# Mutational analysis of a nanobody against a clostridial DUF1659 protein

The target is a DUF1659 domain-containing protein from Clostridia.

Target sequence: MAVTKSIQTTSLSIEVQKSVDKSGDPIYAKKTFSNVKTDAAPENIYDVAEAIKGVLDSKTRDCFINESSSLVTA

Starting nanobody, numbered sequentially along the chain: QVQLQESGGGLVQAGGSLRLSCAASGTSDDFVLMGWYRQAPGKERELVAGILDTGGTNYADSVKSRFTISRDNAKNTVYLQMNSLKPEDTAVYYCAAFSFGSDDLHYWGQGTQVTVSS

Predicted complex (target, then binder):
């Protein structure tokens, strides 16, 4: 019996600077955007993330795709 | 199919105002981000103003206090009010829309010319 993962939800997180520490190094927090189409290509998600970064009024760092999958049998 | 239609461009004297509109059709999806970009001859396309579905906005430094972006989510339309226009604002202005819920995640209009004469 084959078991596969089926992506149920996808979201995008962008690290956004919230403050600096005592050494002057930035501290980041994640800003999360829900309801990303589950079969969207990573390149297309990246392009939207870059556009969103351009509108955010804070410095940004890494982007993450968050996926939640169910286990299903074939 | 999603189409973005810009309107409101044209020729205006320095110090004048224009209001650009961009209506999206062909989709029921909401856009996470709508915005205006511009490109002058020989220059790279630059963000002029953007607005998130949550209402957050950002502006290029060169247009702050003079331009105002807004959106009407019921009409899937974004607006750019451009006041105190300068010759340096002369460019083709492109509407852009970004959605996570469609097959294509980003859409661009064909552009509208804004020309500011001295």

Every structure and every effect on binding described here is predicted by computation rather than measured.

1. The first step, L52Y in CDR2, comes out far behind the starting design in the prediction. The binder's Leu52 only grazes the target's Ile52, Val55 and Leu56, and with tyrosine the nanobody cannot be placed reliably. A larger ring with a polar tip may fit poorly beside these aliphatic residues. The starting design remains the parent, the design on which the next mutation is made.

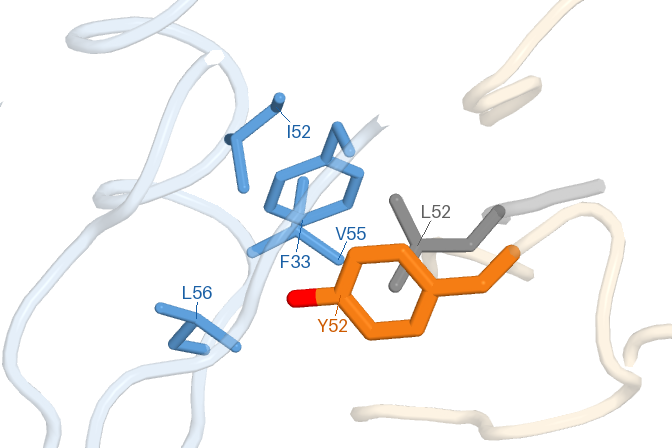
L52Y, with the old side chain in gray, the new one in orange and target residues Phe33, Ile52, Val55 and Leu56 in blue. These views use one predicted model apiece and draw its polar contacts as dashes; some don't hold up in repeat predictions, and the text doesn't count them.

2. V32F in CDR1 and S102W in CDR3 are together predicted to be severely damaging. The binder's Val32 rests against the target's Phe33 and Ile52, while its Ser102 just reaches the target's Lys37. The variant has no dependable binding geometry, and either bulky replacement could be crowding the interface.

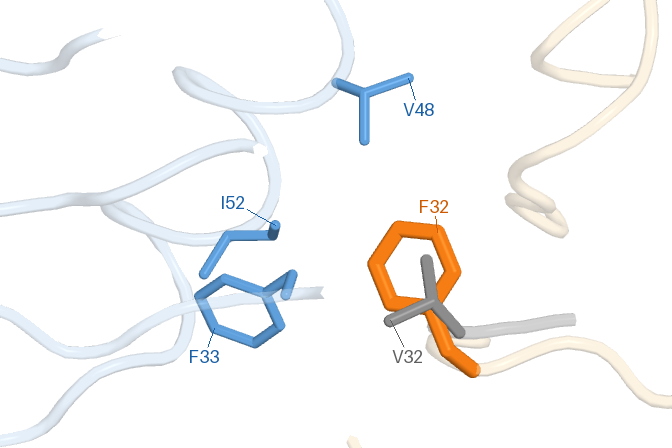
V32F beside the target's Phe33, Val48 and Ile52.

3. L105D in CDR3 is predicted to be tolerated, without gain, so the parent is kept. Leucine contacts the target's Ala40, Asn44, Ile45 and Val48; aspartate retains Asn44 and Val48 but lies near the like-charged Asp47. Hydrophobic contacts are reshuffled elsewhere, and the binder's Asp103 gains a backbone hydrogen bond to the target's Asn44, which may offset the cost.

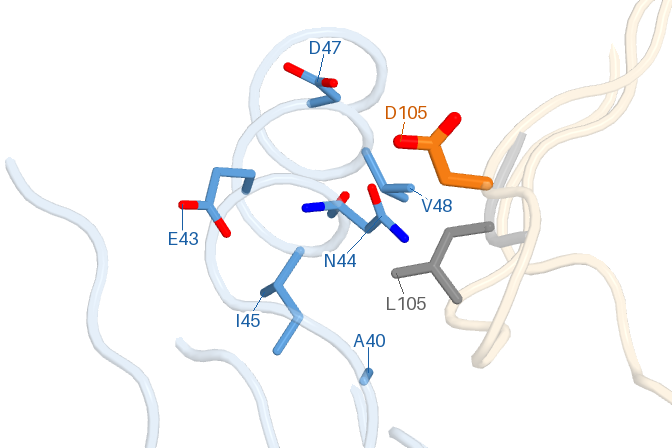
L105D with the target's Ala40, Asn44, Ile45, Asp47 and Val48.

4. With F98L and F100Q in CDR3, the modelled interaction gets much weaker. The parent's Phe98 lies on the target's helical residues Val48 and Ala51. Its Phe100 sits among the target's Leu12, Phe33, Val36, Val48 and Ile52, and forms a main-chain hydrogen bond with the backbone of Lys37. Replacing both rings leaves no credible complex, plausibly because too much nonpolar surface is lost.

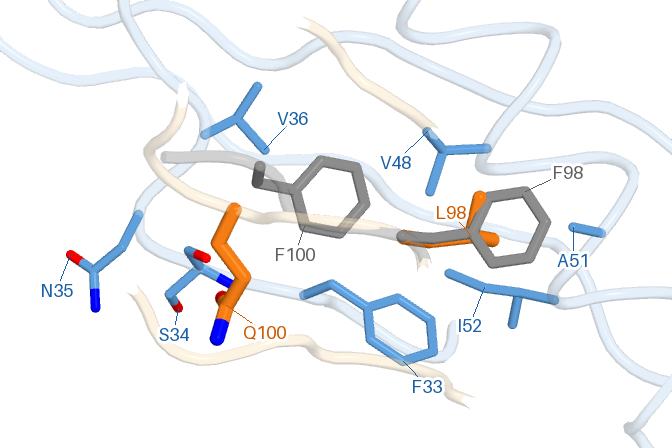
F98L and F100Q overlaid on the parent's pose, near the target's Phe33, Val36, Val48, Ala51 and Ile52.

5. Combining N58L in CDR2 with L105Q in CDR3 gives a far poorer predicted binder. The parent's Asn58 touches the target's Val55 and hydrogen-bonds to the backbone of Gly54, a bond that a leucine side chain cannot make. Glutamine meanwhile brings a polar group to a largely nonpolar contact. The variant's position on the target is uncertain, and the two effects cannot be separated.

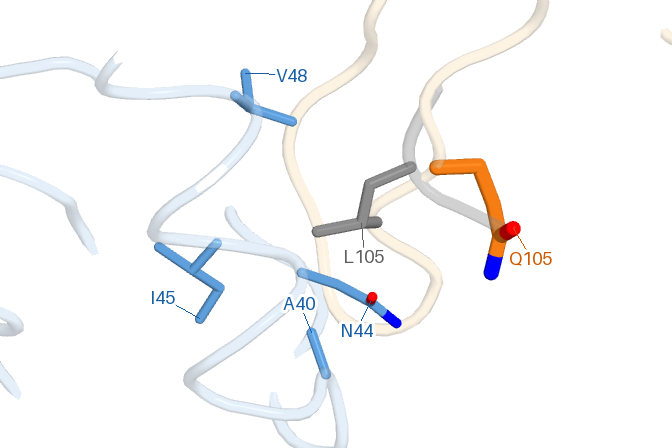
L105Q overlaid on the parent's pose, with the target's Ala40, Asn44, Ile45 and Val48.

6. F100S alone is predicted to destabilize the complex greatly, and no clear binding mode survives. Serine could in principle keep the backbone hydrogen bond to the target's Lys37, but it is too small and polar to replace a ring among Leu12, Phe33, Val36, Val48 and Ile52. Filling this hydrophobic pocket thus appears central to the interface.

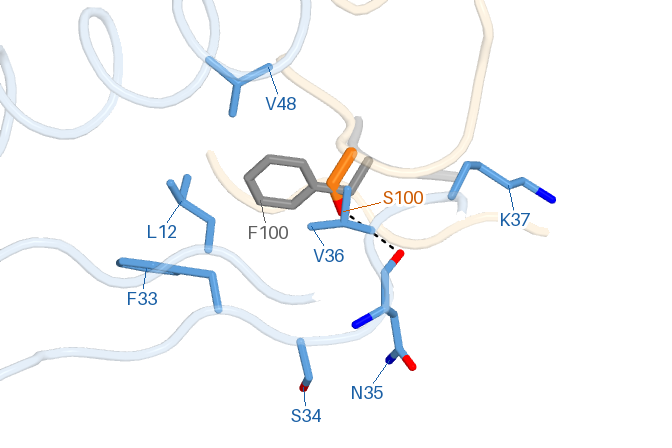
F100S amid the target's Leu12, Phe33, Val36, Lys37 and Val48.

7. The pair L33V in CDR1 and F100Y in CDR3 falls far behind in the prediction. The binder's Leu33 normally covers Ala51, Ile52 and Val55 on the target helix. Valine may not reach as far, and tyrosine may bury a hydroxyl in the nonpolar pocket, but without a trustworthy structure neither explanation can be preferred.

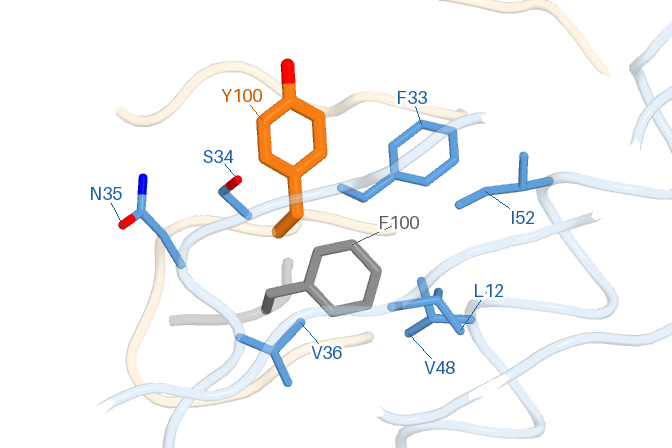
F100Y with the target's Leu12, Phe33, Val36, Val48 and Ile52.

8. S102G in CDR3 leaves the modelled interaction essentially unchanged and is not retained. Serine and glycine both merely brush the target's Lys37, suggesting that the hydroxyl contributes little. The binder's Leu105 also loses contact with the target's Ala40, at no evident cost.

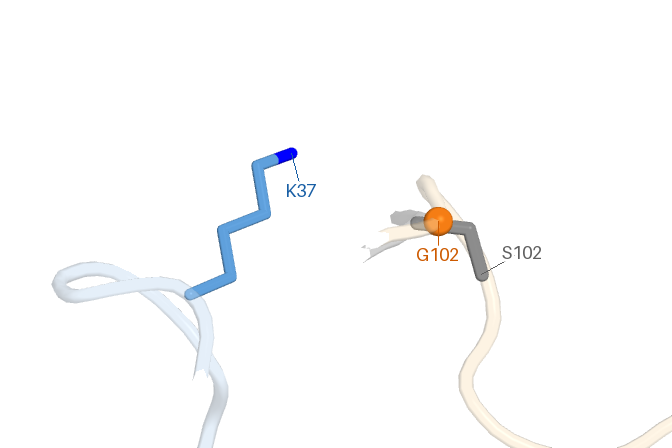
S102G next to the target's Lys37.

9. N58G in CDR2 comes out ahead in the prediction, and the variant becomes the parent. Glycine gives up the hydrogen bond to the target's Gly54 and most of the contact with Val55, while the binder's Asp103 approaches the target's like-charged Asp39. These contacts do not explain the gain. Removing the side chain may let CDR2 settle more comfortably against the end of the helix.

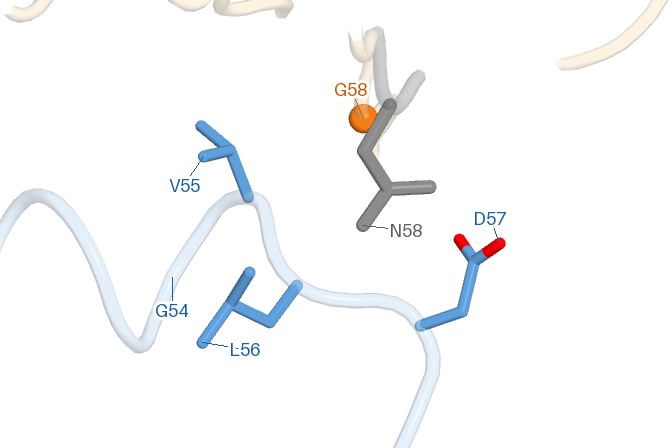
N58G beside the target's Gly54, Val55, Leu56 and Asp57.

10. G50V and L52R, both in CDR2, are predicted to be highly damaging. In the parent, Gly50 skims the target's Val55, and Leu52 now lies against the target's Ile52 and Val55. The variant adopts no well-defined position. Valine may intrude where space is limited, and arginine would put a charge against a hydrophobic surface.

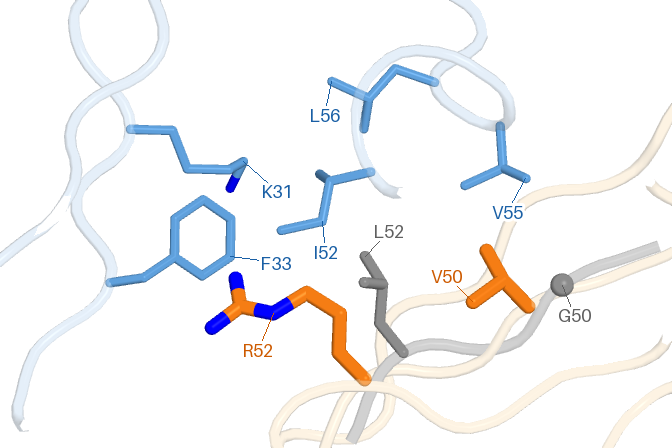
G50V and L52R with the target's Lys31, Phe33, Ile52, Val55 and Leu56.

11. F98Y with G101D in CDR3 is predicted to be neutral, and the parent stands. Tyrosine preserves the ring's contacts with the target's Val48 and Ala51. At binder position 101, a marginal contact with the target's Lys37 gives way to an equally marginal one with Asn35, consistent with a peripheral site.

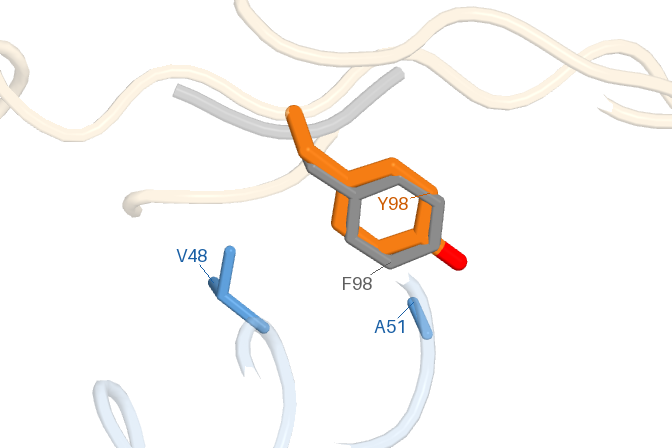
F98Y against the target's Val48 and Ala51.

12. F100L and G101S in CDR3 yield a better predicted binder, and both are carried forward. Leu100 no longer reaches the target's Ile52 but keeps Leu12, Phe33, Val36 and Val48, along with the backbone bond to Lys37. Ser101 lightly touches the target's Asn35 and Lys37, and the binder's Asp103 is no longer close to the target's Asp39. Relief of that repulsion may help. Neither mutation can be credited alone, but the pocket evidently does not require an aromatic ring.

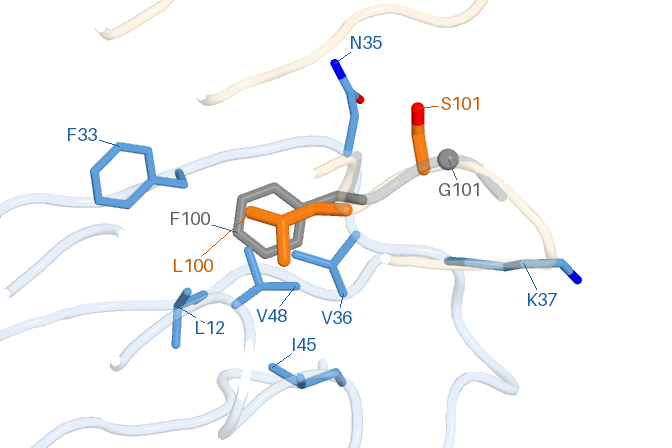
F100L and G101S with the target's Leu12, Phe33, Asn35, Val36, Lys37 and Val48.

13. After T57N and G58L in CDR2, the modelled interaction gets weaker. Asn57 loses threonine's faint contact with the target's Asp57. Leu58 adds contact with the target's Val55 and Asp57, but the binder's framework residue Leu47 parts from the target's Gly54. Bulk at position 58 may hold the neighboring surfaces apart, which would agree with step 9, although T57N could also contribute.

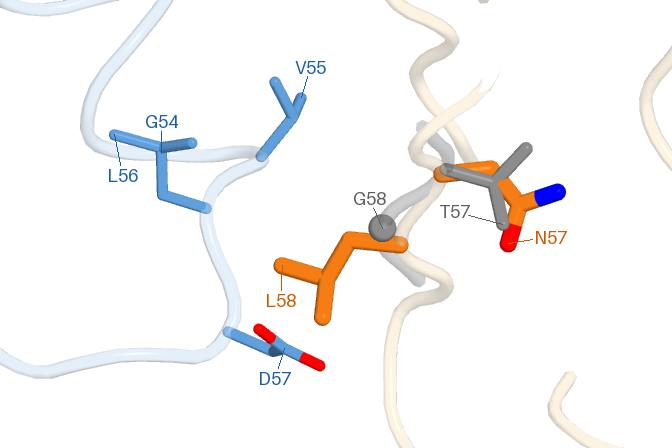
T57N and G58L near the target's Gly54, Val55, Leu56 and Asp57.

14. V32F in CDR1, joined by G58L in CDR2, is predicted to destabilize the complex severely. No reliable arrangement emerges to replace the fit of the binder's Val32 against the target's Phe33 and Ile52. Both variants containing V32F fare very badly, whereas G58L accompanies a smaller loss in step 13. Crowding at position 32 is therefore a reasonable inference, though V32F is never tested alone.

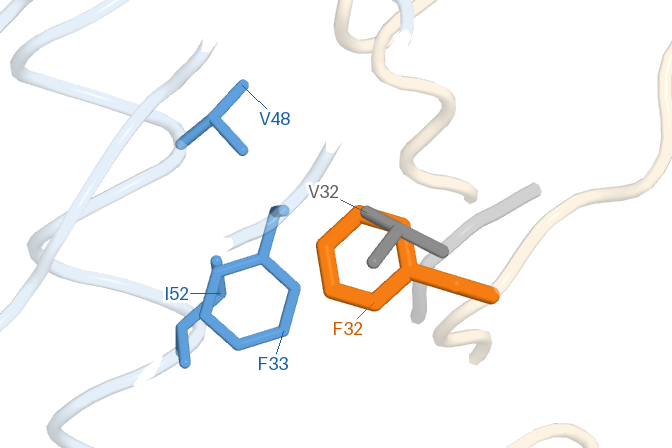
V32F with the target's Phe33, Val48 and Ile52.

15. The CDR2 mutations T54D and G56E are predicted to be advantageous, and both enter the parent. Neither original residue makes a persistent contact with the target, whereas each new carboxylate forms a salt bridge with Lys31 on a target strand. Charge pairing seems to extend the interface beyond its hydrophobic center, though the share due to each acid is unknown.

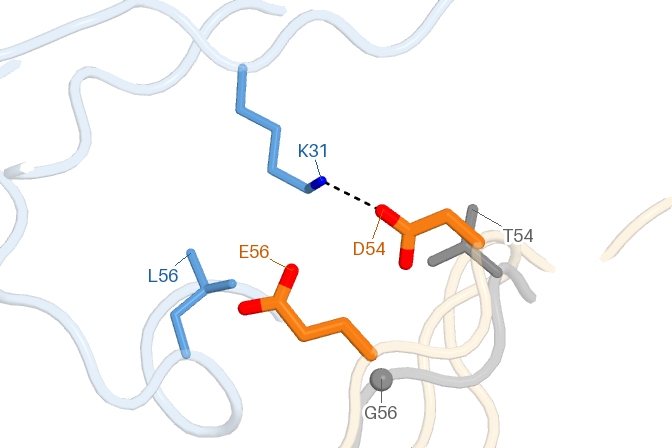
T54D and G56E with the target's Lys31 and Leu56.

16. F98Y, now on its own, finishes level with the parent in the prediction and is not adopted. Here phenylalanine contacts the target's Ala51, and tyrosine reaches Val48 as well, while the binder's Leu47 loses the target's Val55. As in step 11, either ring appears to serve on this face of the helix.

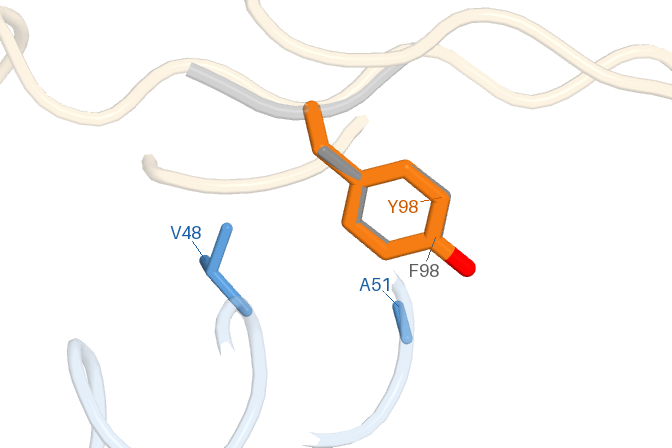
F98Y beside the target's Val48 and Ala51.

17. T57P in CDR2 and D103G in CDR3 are predicted to be tolerated, with no benefit, so the parent is unchanged. Proline keeps a slight contact with the target's Val55, while glycine removes the salt bridge to the target's Lys37 and most of the packing against it. That bridge may be worth little, as is common for ion pairs exposed to water, unless the proline compensates for its loss.

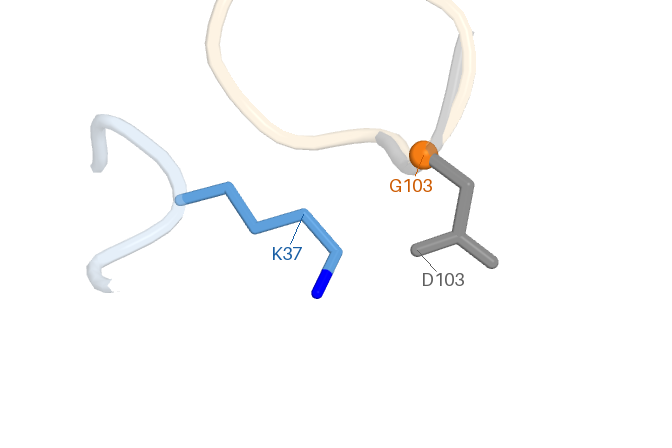
D103G next to the target's Lys37.

18. S102L in CDR3 makes no appreciable difference to predicted binding and is set aside. Like serine, leucine hardly meets the target's Lys37. The extra hydrophobic surface apparently finds no partner here.

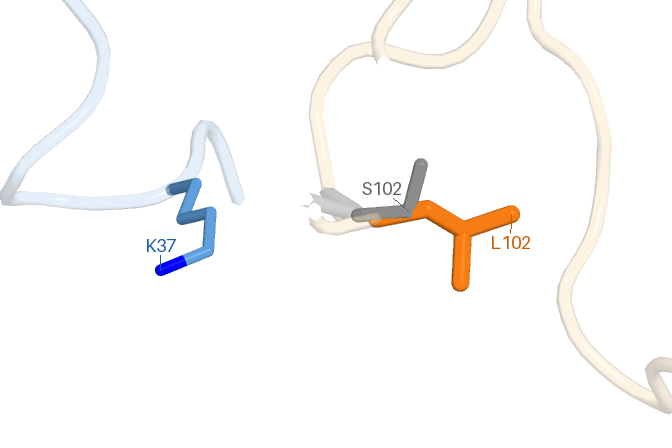
S102L beside the target's Lys37.

19. L100H in CDR3 produces a much poorer predicted binder. Histidine keeps the backbone bond with the target's Lys37, still contacts Phe33 and Val36, and adds a hydrogen bond to the backbone of Ser34, but it loses Leu12 and Val48. The new bond apparently cannot repay the lost hydrophobic packing, in keeping with the other variants that carry a polar group at this position.

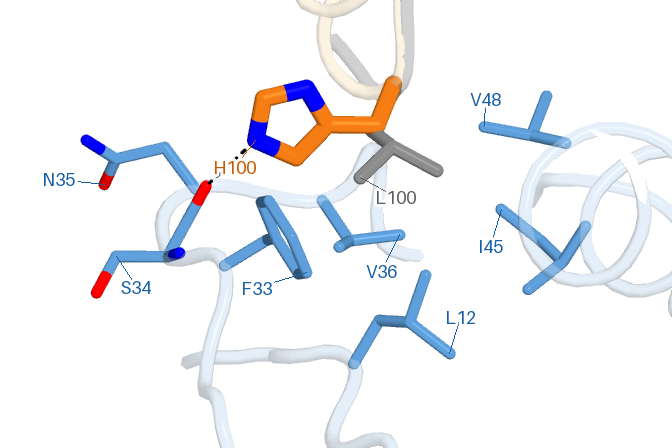
L100H among the target's Leu12, Phe33, Ser34, Val36 and Val48.

The best design overall is the parent established in step 15, which carries T54D, G56E, N58G, F100L and G101S. It comes out far ahead of the starting nanobody in the prediction, and its interface is modelled with moderate confidence.

Final sequence: QVQLQESGGGLVQAGGSLRLSCAASGTSDDFVLMGWYRQAPGKERELVAGILDDGETGYADSVKSRFTISRDNAKNTVYLQMNSLKPEDTAVYYCAAFSLSSDDLHYWGQGTQVTVSS

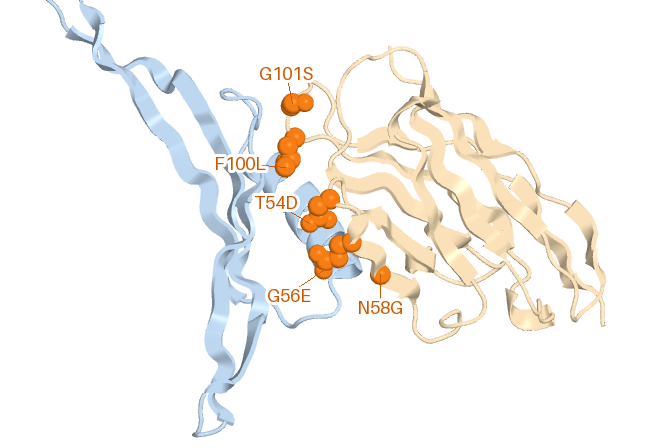
The final complex, with the target in pale blue, the binder in pale orange and the side chains that differ from the start as orange spheres.

Against this target, the predictions favor a hydrophobic center made of well-sized side chains. Binder position 100 is the clearest anchor, with leucine or phenylalanine among the target's Leu12, Phe33, Val36 and Val48 and its backbone bonded to Lys37. The binder's Val32, Leu33 and Leu52 cover the target's Phe33 and the helix face formed by Ala51, Ile52 and Val55, while phenylalanine or tyrosine at binder position 98 lies on the same helix. Around this center, the predictions favor glycine at binder position 58 and acids at 54 and 56 facing the target's Lys31. Binder positions 101, 102, 103 and 105 appear more permissive.

The change most clearly disfavored is a polar side chain at position 100, even one that gains a hydrogen bond. The predictions also argue against tyrosine at binder position 52 and, on the less direct evidence of paired mutations, against arginine there or added bulk at positions 32, 50 and 58.